# Binding along a charged strand of aspartate kinase

How does a small protein take hold of a surface that water already solvates well? That was the problem at this site on aspartate kinase from Gammaproteobacteria. An exposed strand offered backbone hydrogen bonds, but it was lined with charged side chains, mostly acidic, with some nonpolar surface on a neighboring helix. Any polar group that a binder covers gives up water and needs something in return.

Here is the target sequence: MRSDIPVFVGSSKEPKAGGTLVCKTTENPPLFRALALRRRQTLLTLHSLNMLHSRGFLAEVFGILARHNISVDLITTSEVSVALTMDTTGSTSAGDTLLTQALLTELSSLCRVEVEEDLALVALIGNELSKACGVGKEVFGVLEPFNIRMICYGASSHNLCFLVPGADAEKVVQKLHHNLFE

And here is the starting minibinder, 91 residues long: GHLLRARVYIYVEGELVSEVDVEVENERAFNRAVREAIKRVFREYLGVDINELGEIRYTENVKRIFEAIGDYLVFIRIDAETVTVRIYRRR

Structure prediction before any mutation:
Amino acid sequence: MRSDIPVFVGSSKEPKAGGTLVCKTTENPPLFRALALRRRQTLLTLHSLNMLHSRGFLAEVFGILARHNISVDLITTSEVSVALTMDTTGSTSAGDTLLTQALLTELSSLCRVEVEEDLALVALIGNELSKACGVGKEVFGVLEPFNIRMICYGASSHNLCFLVPGADAEKVVQKLHHNLFE
Amino acid sequence: GHLLRARVYIYVEGELVSEVDVEVENERAFNRAVREAIKRVFREYLGVDINELGEIRYTENVKRIFEAIGDYLVFIRIDAETVTVRIYRRR
Repeated sequence: MRSDIPVFVGSSKEPKAGGTLVCKTTENPPLFRALALRRRQTLLTLHSLNMLHSRGFLAEVFGILARHNISVDLITTSEVSVALTMDTTGSTSAGDTLLTQALLTELSSLCRVEVEEDLALVALIGNELSKACGVGKEVFGVLEPFNIRMICYGASSHNLCFLVPGADAEKVVQKLHHNLFE
Repeated sequence: GHLLRARVYIYVEGELVSEVDVEVENERAFNRAVREAIKRVFREYLGVDINELGEIRYTENVKRIFEAIGDYLVFIRIDAETVTVRIYRRR
């Protein structure tokens, strides 16, 4: 098993059909299935006023990242920026950052580059989250006291992902587990 | 309450040319104060007015910003209560 992300399997609701319900026992999948945590995340934010007018900007960015062996987990875009997450270090780098000067020099030729480290990625894994009403209210109500740096929801029907400061990671996971699974 | 404090060091080609304290009430004021400190160095030390410097937001994490402005490269590091700005001419 990879050592960087624990997976939690939360309790489920098991409604048992009884009586006259067509003589079937129905087990509904739980809305929330698990939590995953990945520490030592880097947020790379690329700012370009030309992004609205450049049809090739993202292609160039990902071309550069690919040449430097960078794997991206989450990405979000706006009219003038791209924010994406990556592991701060590779499994074979002996702890060295993947954000080399060569990489940053290439990216800086295209755009303004911001690098923020020591973040944690939390994934809330569920069943058909994108189709359930009230998921956002339930989850972000639990997360109210925390600074959430980035949110990704809707790209997968099963995952809600968010980025928090590394120092908050364990508290965030504990609170989500307590309020959503227990 | 909540005051944001930093000491801003600005270097041009490795030489320290400005050292100022910032103490402000919020992130927006922090951004303005640091950006004005950098713009002042460009105007007074380099003879260039710049208007395109991006946001320099306070953060609890270490943040590094890489920006090209005209003939110059600007490298900014925010680390707790220290902001280090290094300005180099592009080649």

Every structure and every rise or fall in binding that I describe came from computation, and none was checked by experiment. Each mutant was made from the best design so far, which I will call the template, and was compared with it.

## The binder's third strand and its approach loop

Let's begin with G54W. The binder's G54 sat in a loop and only grazed the target's R112. With tryptophan there, predicted affinity was far lower, and the template was kept. The mutant could not be placed reliably on the target, so we have no new contacts to read. Perhaps the loop needed glycine's small size or its backbone freedom.

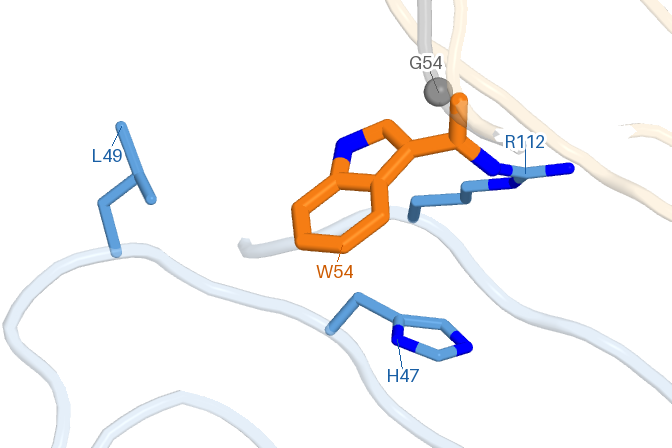
G54W is shown with the old side chain in gray, the new one in orange, and target residues H47, L49 and R112 in blue. Each close-up shows one of several predicted models, with close polar atoms joined by dashes; only those that persist from model to model count as bonds in the text.

I65W took us onto the binder's third strand, where isoleucine rested against the target's R112 and E114. This mutant underperformed by a wide margin in silico. Again, no dependable bound arrangement emerged. Charged side chains have hydrocarbon stems, and a plausible reading is that isoleucine fitted against those stems while an indole ring was too bulky.

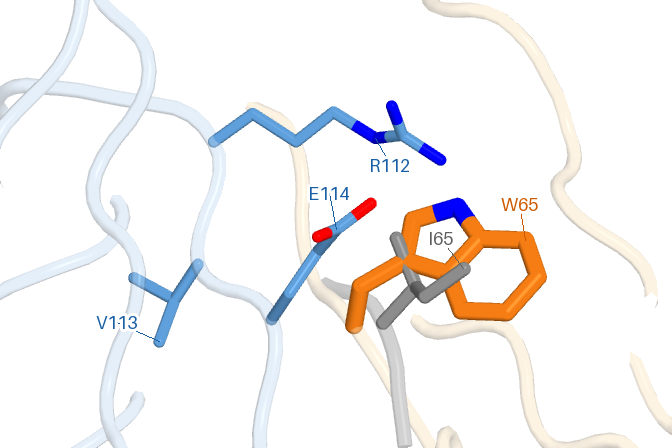
I65W is shown beside target residues R112, V113 and E114.

Next door, F66Y added a hydroxyl to a ring that lay against the target's L104 and V113, while its backbone hydrogen-bonded to that of V113. Predicted affinity was higher, and this mutant became the template. Y66 kept the backbone bond and the contact with L104, but no longer leaned on V113. The hydroxyl may have suited the partly polar helix surface better than a bare ring did, although no new hydrogen bond appeared.

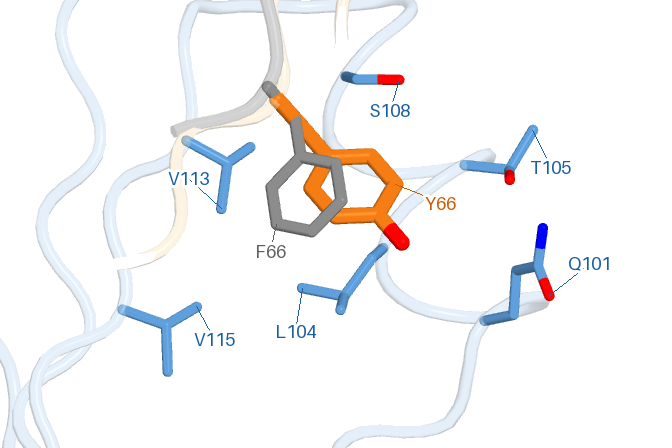
F66Y is shown among target residues Q101, L104, T105, S108, V113 and V115.

V62Y changed a loop valine that lightly brushed the target's V115, E116 and E117. The mutant underperformed the new template in silico. The tyrosine did settle against E117, so an added contact was no guarantee of improvement. Possibly the ring screened the carboxylate from water without offering it a polar partner.

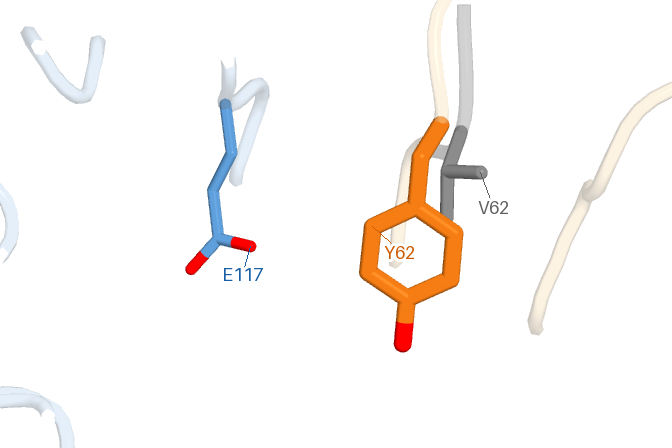
V62Y is shown with target residue E117.

## Around the target's R112

E55D shortened an acidic loop residue whose backbone formed a hydrogen bond with the target's R112. Predicted affinity was essentially unchanged, and the template kept its glutamate. D55 made the same bond. Because that contact ran through the main chain, side-chain length probably mattered little.

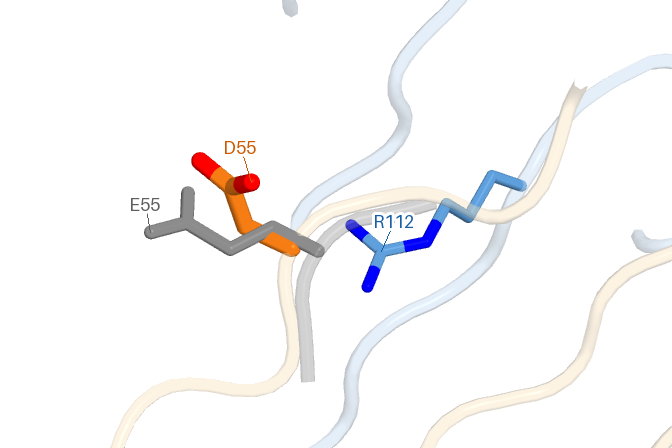
E55D is shown next to target residue R112.

With I65N, we returned to the isoleucine lying across the target's R112 and E114, this time exchanging it for a polar residue of similar size. The result was a much lower predicted affinity. No trustworthy model of the complex was obtained. Bulk alone could not account for both this and the tryptophan result, so I would infer that the position needed nonpolar character together with the right shape. Isoleucine's preference for strand conformations may also have contributed.

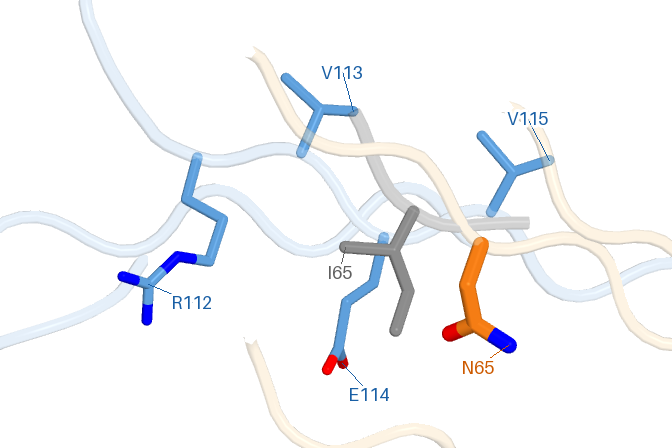
I65N is shown opposite target residues R112, V113, E114 and V115.

G54E placed an acid where glycine had made only glancing contact with the target's R112. In silico, it underperformed. E54 lay against R112 and hydrogen-bonded to it through the backbone, so the contacts did not explain the loss. Since both replacements of G54 were unfavorable, the cost may have been in the shape of the loop itself.

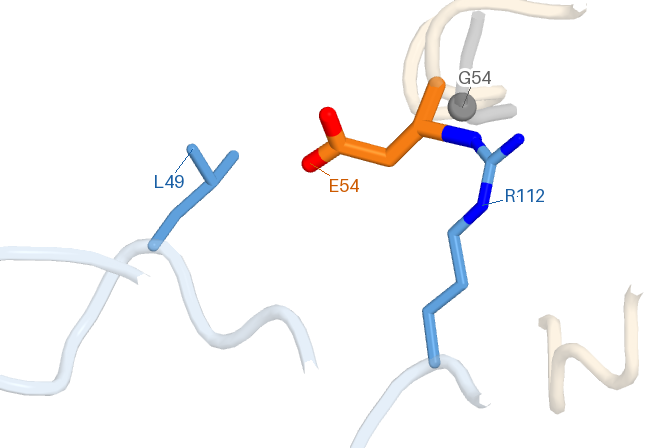
G54E is shown with target residues L49 and R112.

## Facing the target's V115 and E117

Now consider R64K. The binder's R64 paired its backbone with the target's V115, rested against that residue, and formed a salt bridge with E117. Lysine gave a lower predicted affinity. It retained all of those interactions, which left the difference unexplained by the contacts. Arginine's broad, flat guanidinium group may have offered a better hydrogen-bonding geometry than lysine's compact amine.

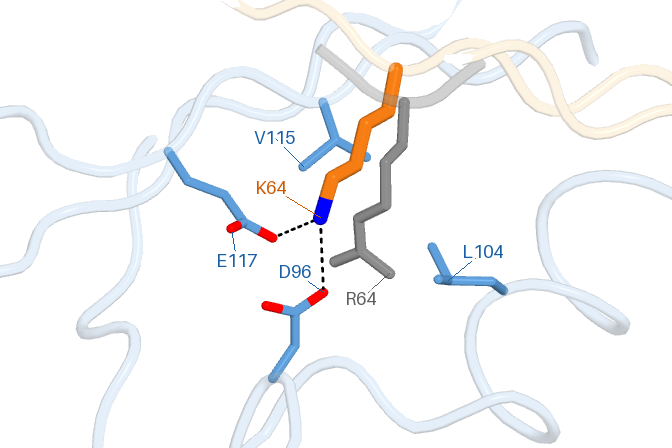
R64K is shown among target residues D96, L104, V115 and E117.

V62R revisited the loop valine that skimmed the target's V115, E116 and E117. This mutant outperformed the template in silico and replaced it, so we now carried V62R/F66Y. R62 made a backbone-to-backbone hydrogen bond with E117, and the binder's N61 gained a hydrogen bond to the target's E116. The loop seemed to have extended the strand pairing, perhaps because a positive side chain, unlike tyrosine, was drawn toward this acidic patch.

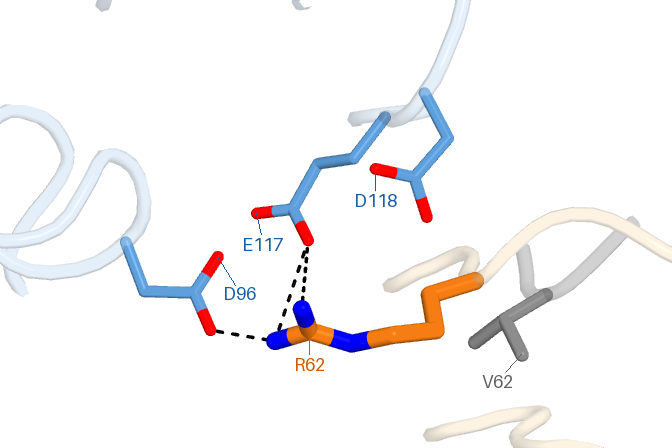
V62R is shown near target residues D96, E117 and D118.

R64W put an aromatic ring in place of the arginine that paired with the target's V115 and bridged to E117. Predicted affinity was far lower. W64 kept the backbone bond and lay against both residues, and the binder's K63 picked up contact with the target's E114, but the salt bridge was gone. Covering a carboxylate while removing its countercharge was probably a costly exchange.

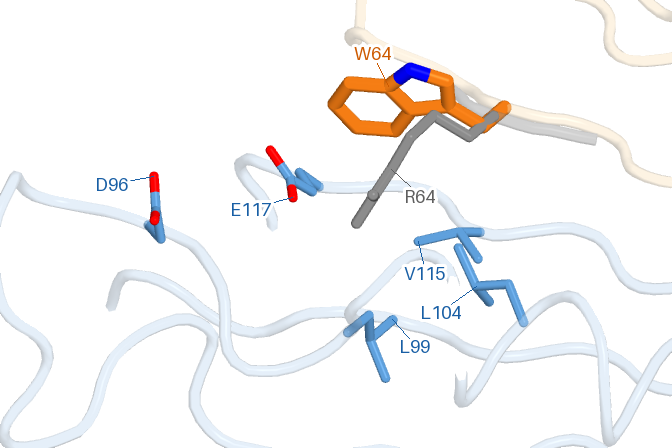
R64W is shown with target residues D96, L99, L104, V115 and E117.

R64E reversed the charge of that same arginine, the partner of V115 and E117. The mutant underperformed in silico. Only the backbone bond to V115 survived at this position, and an acid now faced an acid. Taken together, the substitutions here suggested that both positive charge and arginine's particular shape mattered, and that a bulky ring was harder to accommodate than even a reversed charge.

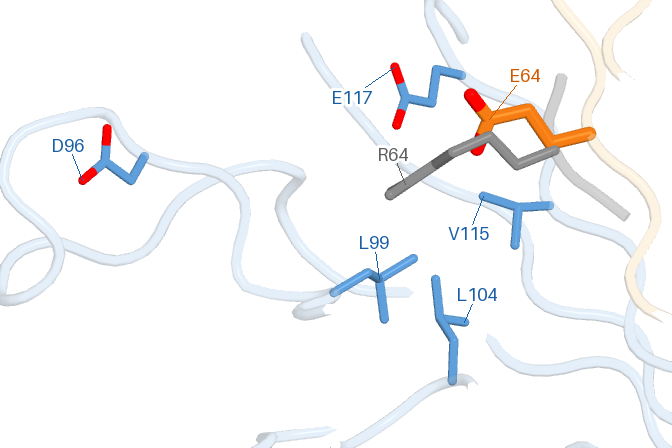
R64E is shown amid target residues D96, L99, L104, V115 and E117.

K63H altered a strand lysine that, in this template, had only marginal contact with the target's E114, V115 and E116. Histidine left the predicted affinity much lower. H63 was just as loosely engaged, but elsewhere the binder's T59 lost its hydrogen bond to E116, while Y66 gained contact with V115. The substitution may have shifted the neighboring loop, and it also removed a positive charge near the acidic strand. A residue could evidently matter while touching very little.

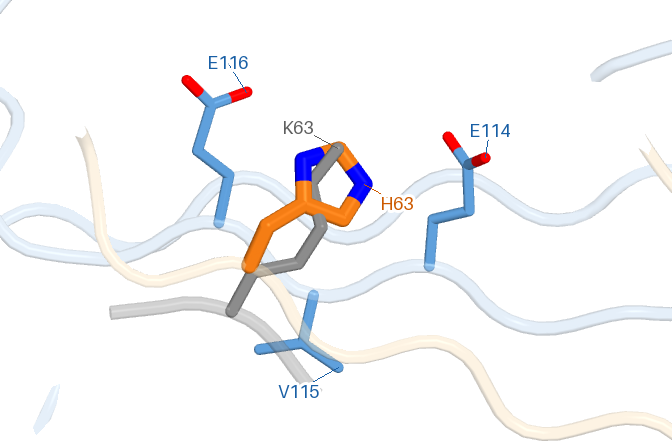
K63H is shown across from target residues E114, V115 and E116.

## Beside the target's helix

Y66V exchanged a large ring for a small, branched side chain. By now the tyrosine lay against the target's Q101 and L104, with its backbone still bonded to V113. Predicted affinity was far higher, and this mutant became the template. V66 preserved the backbone bond and nestled against L104 and S108. Valine favors strands, and it may have fitted beside the helix more comfortably than either aromatic residue. On that reading, tyrosine had simply been the better tolerated of two oversized rings.

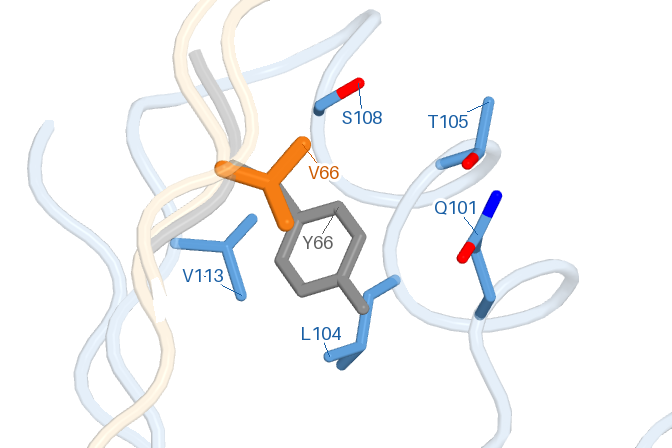
Y66V is shown with target residues Q101, L104, T105, S108 and V113.

## The loop facing the target's E116

N61Y replaced a loop asparagine that both touched the target's E116 and hydrogen-bonded to it. The mutant underperformed in silico. Y61 spread across E116, L119, R149 and P165 of the target, and the binder's K63 also came against E116. Yet the hydrogen bonds to E116 from positions 61 and 59 were both lost. The broader contact apparently could not repay the carboxylate for its missing polar partners.

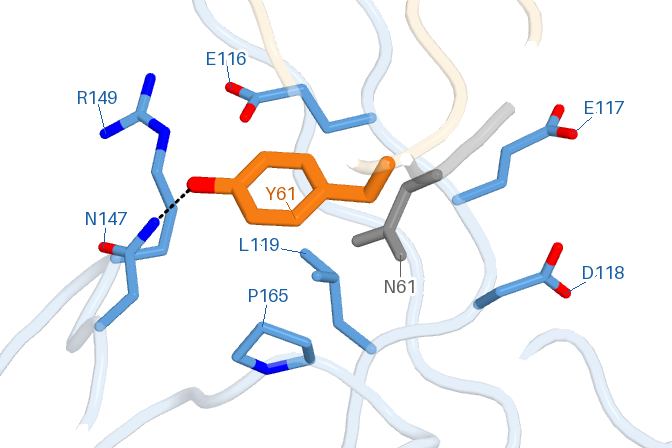
N61Y is shown among target residues including E116, L119, R149 and P165.

T59K put a positive charge in place of the threonine that hydrogen-bonded to the target's E116. Its predicted affinity came out far lower. The lysine found no lasting partner on the target, and the binder's N61 lost both its hydrogen bond and its close contact with E116. A short hydroxyl-bearing side chain had probably positioned this loop in a way that a long, flexible one could not.

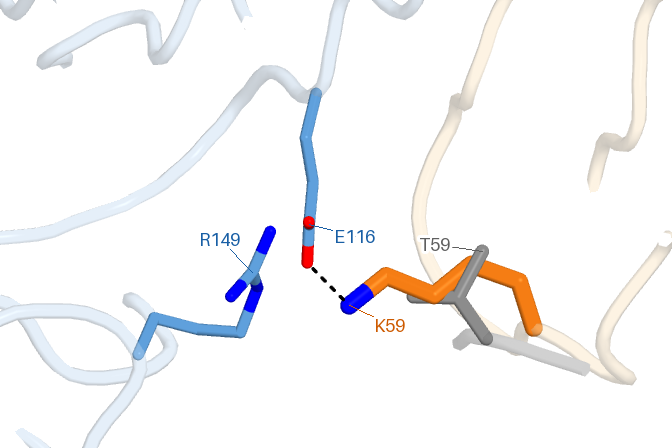
T59K is shown beside target residues E116 and R149.

T59H swapped the same threonine, with its bond to E116, for a ring that can also donate a hydrogen bond. It underperformed the template in silico. H59 did bond to E116, but the binder's N61 no longer rested against that residue, and I65 lost contact with the target's E114. The larger donor seemed to preserve its own bond at the expense of its neighbors' fit.

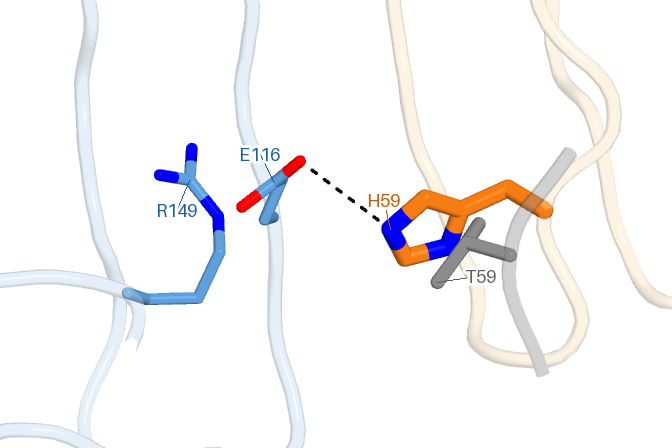
T59H is shown with target residues E116 and R149.

## The interface as a whole

The best design was the Y66V mutant, which differed from the start by V62R/F66V. Its predicted affinity was far higher than that of the starting design, and its interface was modelled with confidence.

Here is its sequence: GHLLRARVYIYVEGELVSEVDVEVENERAFNRAVREAIKRVFREYLGVDINELGEIRYTENRKRIVEAIGDYLVFIRIDAETVTVRIYRRR

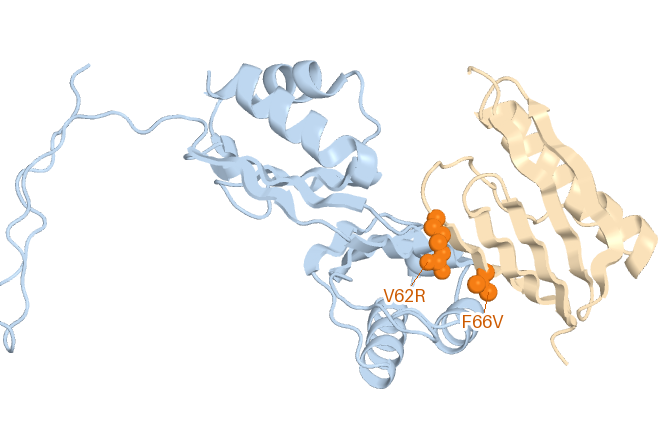
The final complex is shown with the target in pale blue, the binder in pale orange, and the side chains that differ from the start as orange spheres.

So what did this target want? The predictions favored backbone pairing along its exposed strand, from binder positions 62, 64 and 66 to the target's E117, V115 and V113. They favored arginine at 62 and 64, both of which formed salt bridges with E117 in the final model, where R64 also reached the backbone of the target's L99. They favored branched, nonpolar residues at 65 and 66: isoleucine against the target's R112 and E114, and valine against L104 and S108.

In the binder's loop, the preference was for short polar side chains, T59 and N61, bonded to the target's E116. Glycine at 54 and lysine at 63 were worth keeping despite their light contact, while position 55 accepted either acid. The binder's E67 bridged to the target's R112 and its F75 touched Q101, though neither was varied.

What the predictions disfavored was tryptophan at 54, 64 or 65, asparagine at 65, an acid at 54 or 64, and larger residues at 59 or 61. Above all, they argued against buying extra contact at the price of the hydrogen bonds and salt bridges that satisfied the target's E116 and E117.